Student: What is the target? I have its sequence and that of a starting nanobody, each numbered sequentially rather than by an antibody scheme.

Target: MVASQVELATKIDDFVYRLRSAVRVELVILYGSHARGKANEWSDIDIAVVSPEFEGKSAFEVQEIIARSTVGRAYRISPIGYPSSEYHNPRRHPFLGEIIRTGRVVYEARRD

Nanobody: EVQLVESGGGLVQAGGSLRLSCVASGISISYSLLAWYRQPPGNERDWVATIRRRFALYADSVKGRFTVSRDNAKNTLYLQMNSLEPEDTATYYCWDELANIWGQGTLVTVSS

This is the structural model for those sequences.
């Protein structure tokens, strides 16, 4: 069995492409076992999704938006959404702070 | 009614171990974002660890000593605390971030 980086990147890219058609995505951070090089074939693909369109929404509402926007494209992808303000000032959200410190950015909107 | 109930706290000497439990009722924890926080006497709540599905992140102060886990069949979140130090003295709380529900806390006292 070959667990390839190409397959991981393809799954993440497909997910982000679909999500971007529904919400503005500022960036996506891969964290968890895949980011630490400890993944196996049963590992979830843990990503954090940062969007200005998540401001003022509850965690439940944000997860509903992501789920509805990505039906049929979540191949073991475990997304968690955060508003842009929390990404830019993560002291009030320690888990997000740890994701930022230990994760790897795999998409970022400001390339141009 | 949805509840989180912590247990397993107590008095332990430095270097000892404790296992905390957080039993959920009225809600399934299988896909939730679950965390342990602690509140040292006279201080604010500090993040300890967060788990989603099969991946966990830890605060630096507990890394290598504490392990968070869950048992979906028992609807229970665990915190295994090893090599305890007096600064680990606190009331420990579990939190379901998606439901925004906190437990009542369990006191851990570590004597030198």
């Amino acid at each position: 069995m070959v667990a390839s980086q190409v397959e991981l990147a393809t799954k993440i890219d497909d997910f982000v492409y679909r999500l971007r058609s529904a919400v503005r995505v500022e960036l996506v951070i891969l964290y968890g076992s895949h980011a630490r090089g400890k993944a196996n074939e049963w590992s979830d693909i843990d990503i954090a999704v940062v969007s200005p369109e998540f401001e003022g929404k509850s965690a439940f509402e944000v997860q509903e938006i992501i789920a509805r926007s990505t039906v049929g494209r979540a191949y073991r992808i475990s997304p968690i959404g955060y508003p842009s303000s929390e990404y830019h000032n993560p002291r009030r959200h320690p888990f997000l702070g740890e994701i930022i410190r230990t994760g790897r950015v795999v998409y970022e909107a400001r390339r141009d | 009614e949805v509840q989180l109930v912590e247990s397993g706290g107590g008095l332990v000497q430095a270097g000892g171990s404790l296992r905390l439990s957080c039993v959920a009722s009225g809600i399934s924890i299988s896909y939730s974002l679950l965390a342990w926080y602690r509140q040292p006497p006279g201080n604010e709540r500090d993040w300890v660890a967060t788990i989603r599905r099969r991946f966990a992140l830890y605060a630096d102060s507990v890394k290598g000593r504490f392990t968070v886990s869950r048992d979906n069949a028992k609807n229970t979140l665990y915190l295994q605390m090893n090599s305890l130090e007096p600064e680990d003295t606190a009331t420990y709380y579990c939190w379901d971030e998606l439901a925004n529900i906190w437990g009542q806390g369990t006191l851990v006292t570590v004597s030198s």

Tutor: It is a nucleotidyltransferase domain-containing protein from Chloroflexota, possibly just one domain of it. The site spans helices, strands and loops, with nonpolar residues such as F60, I80 and F95 and charged ones such as D44, D46 and E98. None of these binders has been made or assayed, so all structures and outcomes are computed.

Student: The starting nanobody is our template, the best design so far. What does R53N in CDR2 do to target engagement?

Tutor: It probably weakens it. The edit trades a long, positive side chain for a short, neutral amide. Neither version settles into a reliable pose, so contacts cannot explain the drop.

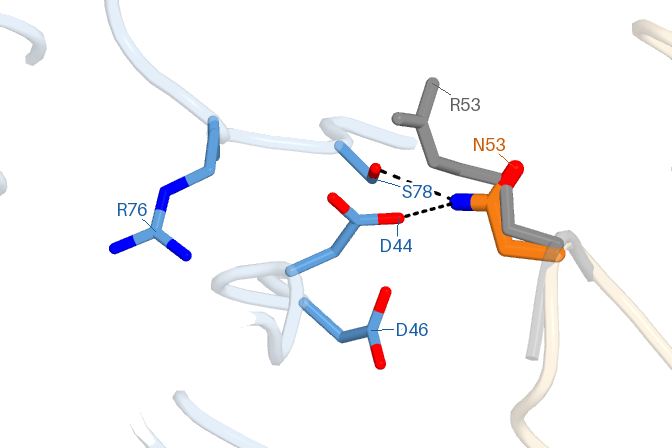
R53N near target D44, D46, R76 and S78, with the old side chain gray, the new one orange and target residues blue. Each close-up shows one of several predicted models, with close polar atoms joined by dashes; a bond that most other predictions lack is treated as absent in the text.

Student: Would L33F in CDR1 make the nanobody bind any differently?

Tutor: Yes, more weakly, by prediction. An aromatic ring needs more room than leucine, but placement is uncertain before and after, so I cannot point to a clash.

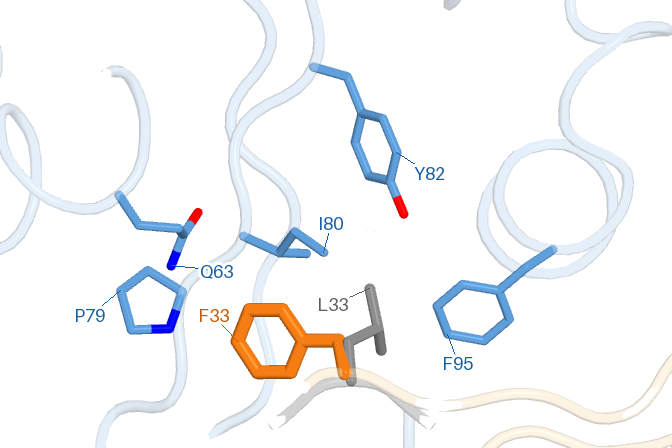
L33F with target I80, Y82 and F95.

Student: Is binding worse or better with Y58H in CDR2?

Tutor: Neither; it is predicted to be about unchanged. The smaller ring leaves the pose unresolved, and the template stays.

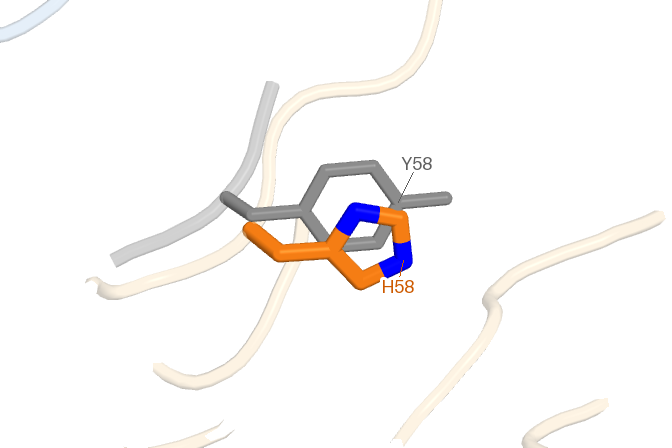
Y58H, with no target residue close enough to be drawn.

Student: Will L98F in CDR3 let the binder engage more strongly?

Tutor: Yes, more strongly in the prediction, and a well-defined pose appears. The new ring rests against target Q63 and I80, while the residue's backbone hydrogen-bonds to the backbone of target F60. The broader side chain may fill this spot better than leucine. L98F enters the template.

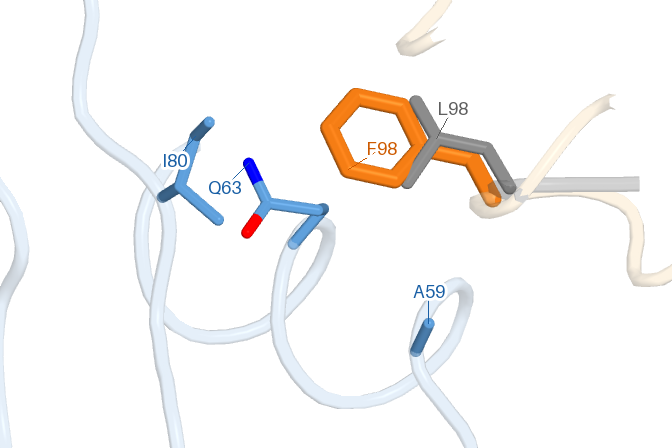
L98F with target A59, Q63 and I80.

Student: Is F98D favourable or unfavourable?

Tutor: Strongly unfavourable, as modelled. The ring's contacts with target Q63 and I80 give way to an uncertain pose. Aspartate offers little nonpolar surface, and burying its charge here would probably be costly.

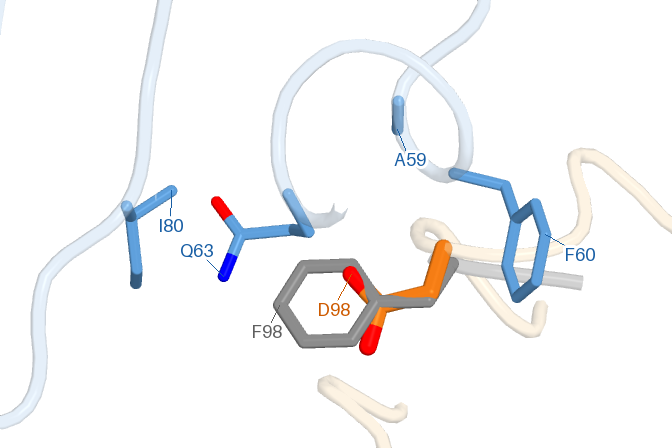
F98D with target A59, F60, Q63 and I80.

Student: What should R53K do to engagement?

Tutor: Probably very little. In the template, binder R53 lies against target D44 and forms a salt bridge with it, but also sits near the positive target R76. Lysine rests on target S78 instead. Losing an attraction and a repulsion together may even out. We keep arginine.

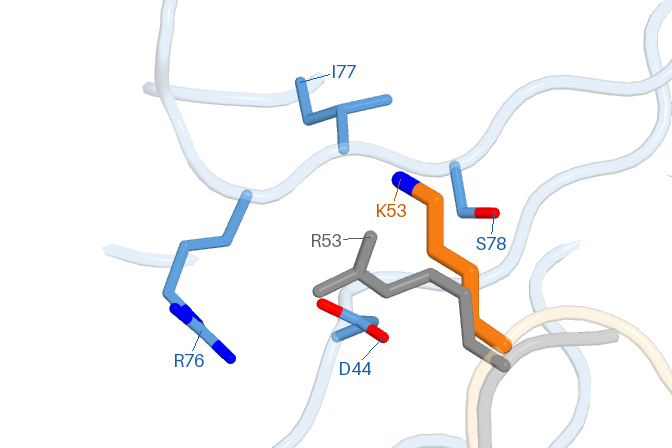
R53K with target D44, R76, I77 and S78.

Student: Would L33N change how the template binds?

Tutor: Yes, it is predicted to bind far more weakly. Binder L33 nestles against target I80 and F95, whereas asparagine leaves no dependable pose. A polar amide is likely a poor partner for those two hydrophobic side chains.

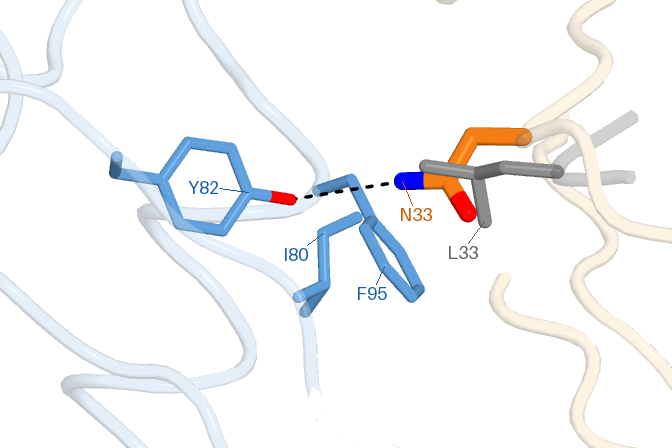
L33N with target I80, Y82 and F95.

Student: Is binding better or worse with R53Y?

Tutor: Much worse, by prediction. The arginine's salt bridge to target D44 goes, and the pose becomes uncertain. Lysine manages without that bridge, so the trouble may be fitting a rigid ring here.

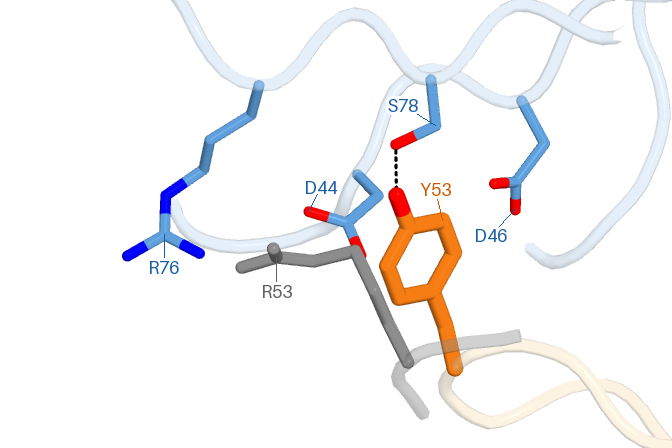
R53Y with target D44, D46, R76 and S78.

Student: Will F98I strengthen engagement?

Tutor: No, the binder is expected to engage about as strongly. Isoleucine leans on target A59 and F60, replacing the ring's contacts with Q63 and I80 and the backbone hydrogen bond. Two nonpolar arrangements seem workable, though the contacts do not explain why the original leucine fares worse. Binder F98 stays.

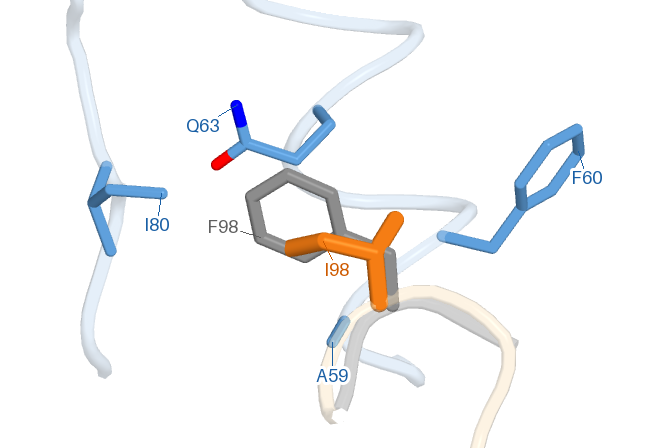
F98I with target A59, F60, Q63 and I80.

Student: How would you class E97P in CDR3?

Tutor: As highly unfavourable in the model. Binder E97 hydrogen-bonds to target H93, and with proline the binder has no settled placement. Proline both removes the carboxylate and constrains the backbone, and either could be responsible.

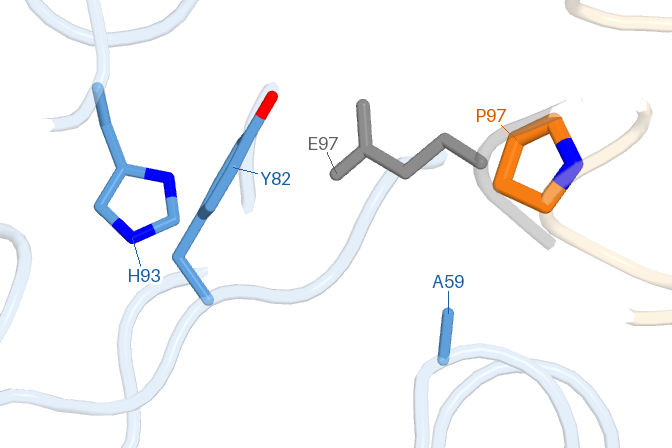
E97P with target A59, Y82 and H93.

Student: What is the consequence of L33I for engagement?

Tutor: Probably far weaker engagement. The leucine's fit against target I80 and F95 is replaced by an unresolved pose. Isoleucine is the same size and similarly hydrophobic but branches nearer the backbone, which suggests that shape matters here.

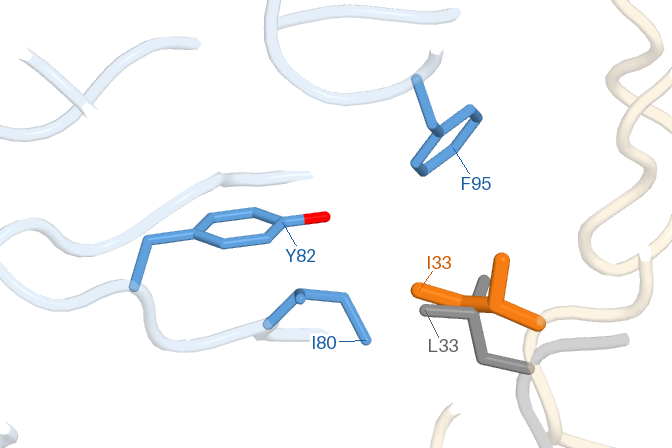
L33I with target I80, Y82 and F95.

Student: Would R53T bind any differently from the template?

Tutor: No, essentially no differently in the prediction. Threonine still touches target D44, with a hydrogen bond in place of the salt bridge, and the repulsion from target R76 is gone. Positive charge seems optional here, although that leaves asparagine's earlier decline unexplained. The template is unchanged.

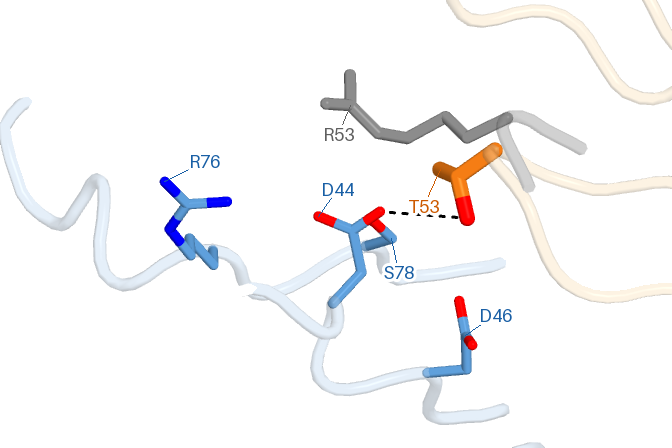
R53T with target D44, D46, R76 and S78.

Student: Is binding worse or better with A99L in CDR3?

Tutor: Better, as computed. Alanine makes no consistent contact, while leucine reaches target F60, plausibly covering more of its hydrophobic ring. Elsewhere, binder framework residue K63 gains a salt bridge with target E98, which may contribute. A99L joins L98F in the template.

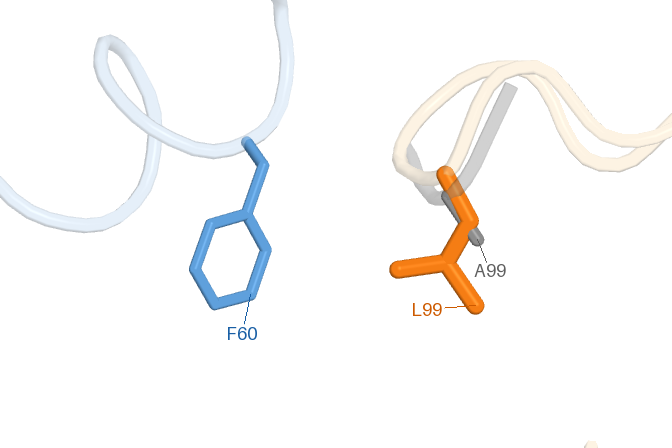
A99L with target F60.

Student: Will F55N in CDR2 let it engage more strongly?

Tutor: Yes, that is the prediction. Phenylalanine lies against target Y31, G32 and R36. Asparagine instead touches target D46 and hydrogen-bonds to it, a natural pairing of amide and carboxylate. Meanwhile binder L57 picks up contact with target Y31, perhaps compensating for the departed ring. F55N is carried forward too.

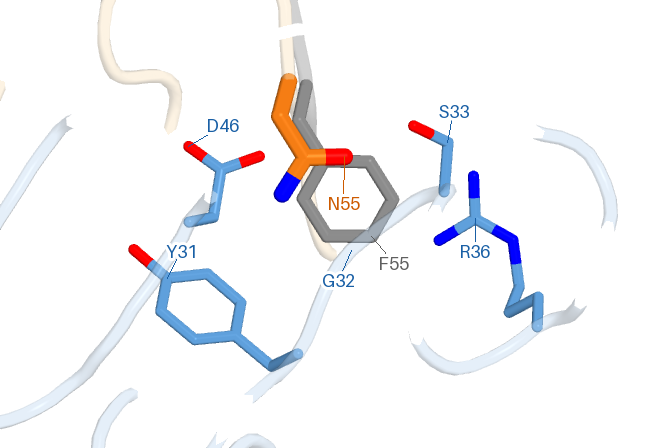
F55N with target Y31, G32, R36 and D46.

Student: Is R52F in CDR2 favourable or unfavourable?

Tutor: Very unfavourable, by prediction. Binder R52 hydrogen-bonds to the backbone of target P79, which a phenyl ring cannot do, and the ring settles on target I80 instead. Other binder contacts shift too: R53 leaves target D44 for a hydrogen bond to S78, N55 exchanges packing on target D46 for Y31, and W47 loses target F95. The arginine may hold this whole region in register.

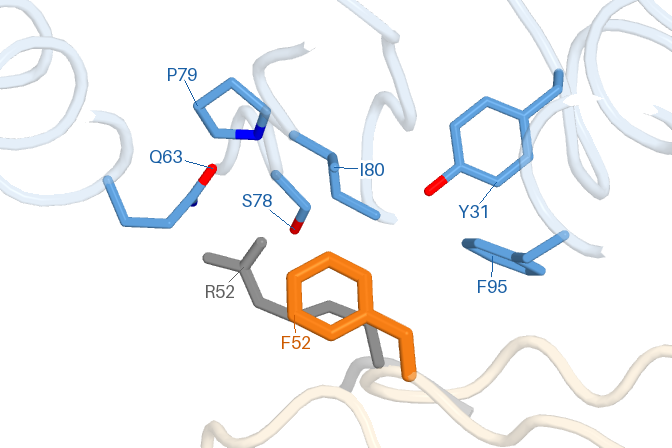
R52F with target S78, P79, I80 and F95.

Student: What does L33P mean for engagement?

Tutor: Probably a large loss. Proline still touches target I80 and F95, as leucine does. However, binder L57 loses target Y31 and binder F98 loses its backbone bond to target F60, while binder R53 gains a hydrogen bond to target S78. The short, rigid residue may change how the whole nanobody sits.

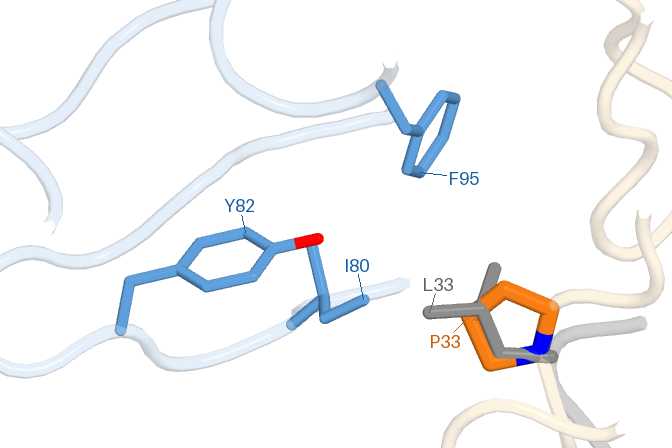
L33P with target I80, Y82 and F95.

Student: Would E97W make any difference to binding?

Tutor: Yes, predicted binding is far weaker. In this template, binder E97 hydrogen-bonds to both target Y82 and H93, whereas tryptophan yields no trustworthy pose. Its bulky ring cannot accept hydrogen bonds as a carboxylate does. Proline also lacks that ability, so these polar links probably matter.

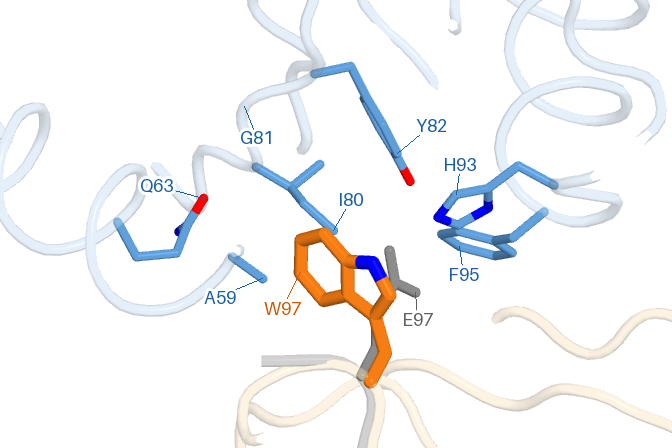
E97W with target I80, Y82, H93 and F95.

Student: Which design is best overall?

Tutor: The one carrying L98F+A99L+F55N. It is predicted to bind far better than the start, with a confidently modelled interface.

Final sequence: EVQLVESGGGLVQAGGSLRLSCVASGISISYSLLAWYRQPPGNERDWVATIRRRNALYADSVKGRFTVSRDNAKNTLYLQMNSLEPEDTATYYCWDEFLNIWGQGTLVTVSS

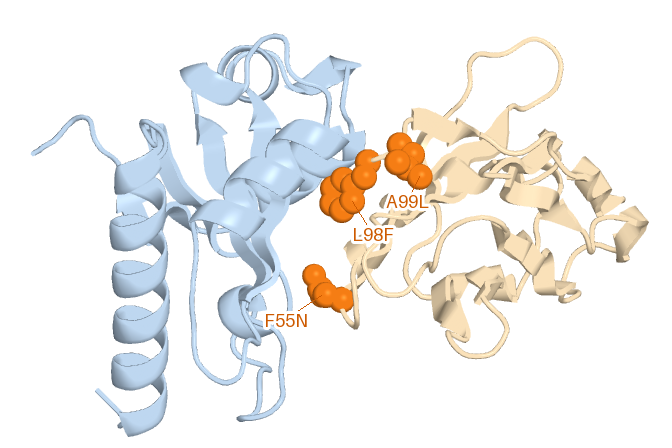
The final complex, with the target pale blue, the binder pale orange and the side chains that differ from the start as orange spheres.

Student: So what does this target want from a binder?

Tutor: The predictions favor well-fitted nonpolar side chains over target F60, I80 and F95. On the binder, that means leucine at 33, phenylalanine or isoleucine at 98, and leucine over alanine at 99. Binder W47, T50 and L57 also cover target F95, though no trial edits them.

Around that patch, they favor specific polar partners: binder R52 for the target P79 backbone, N55 for target D46, and E97 for target Y82 and H93. Binder position 53 accepts arginine, lysine or threonine. The final model also has salt bridges from binder R54, D60 and K63 to target D44, R101 and E98 respectively, whose individual worth is untested.

They disfavor aspartate at binder position 98, phenylalanine at 52, tyrosine or asparagine at 53, and proline or tryptophan at 97. They also disfavor every replacement tried for binder L33, even one as conservative as isoleucine.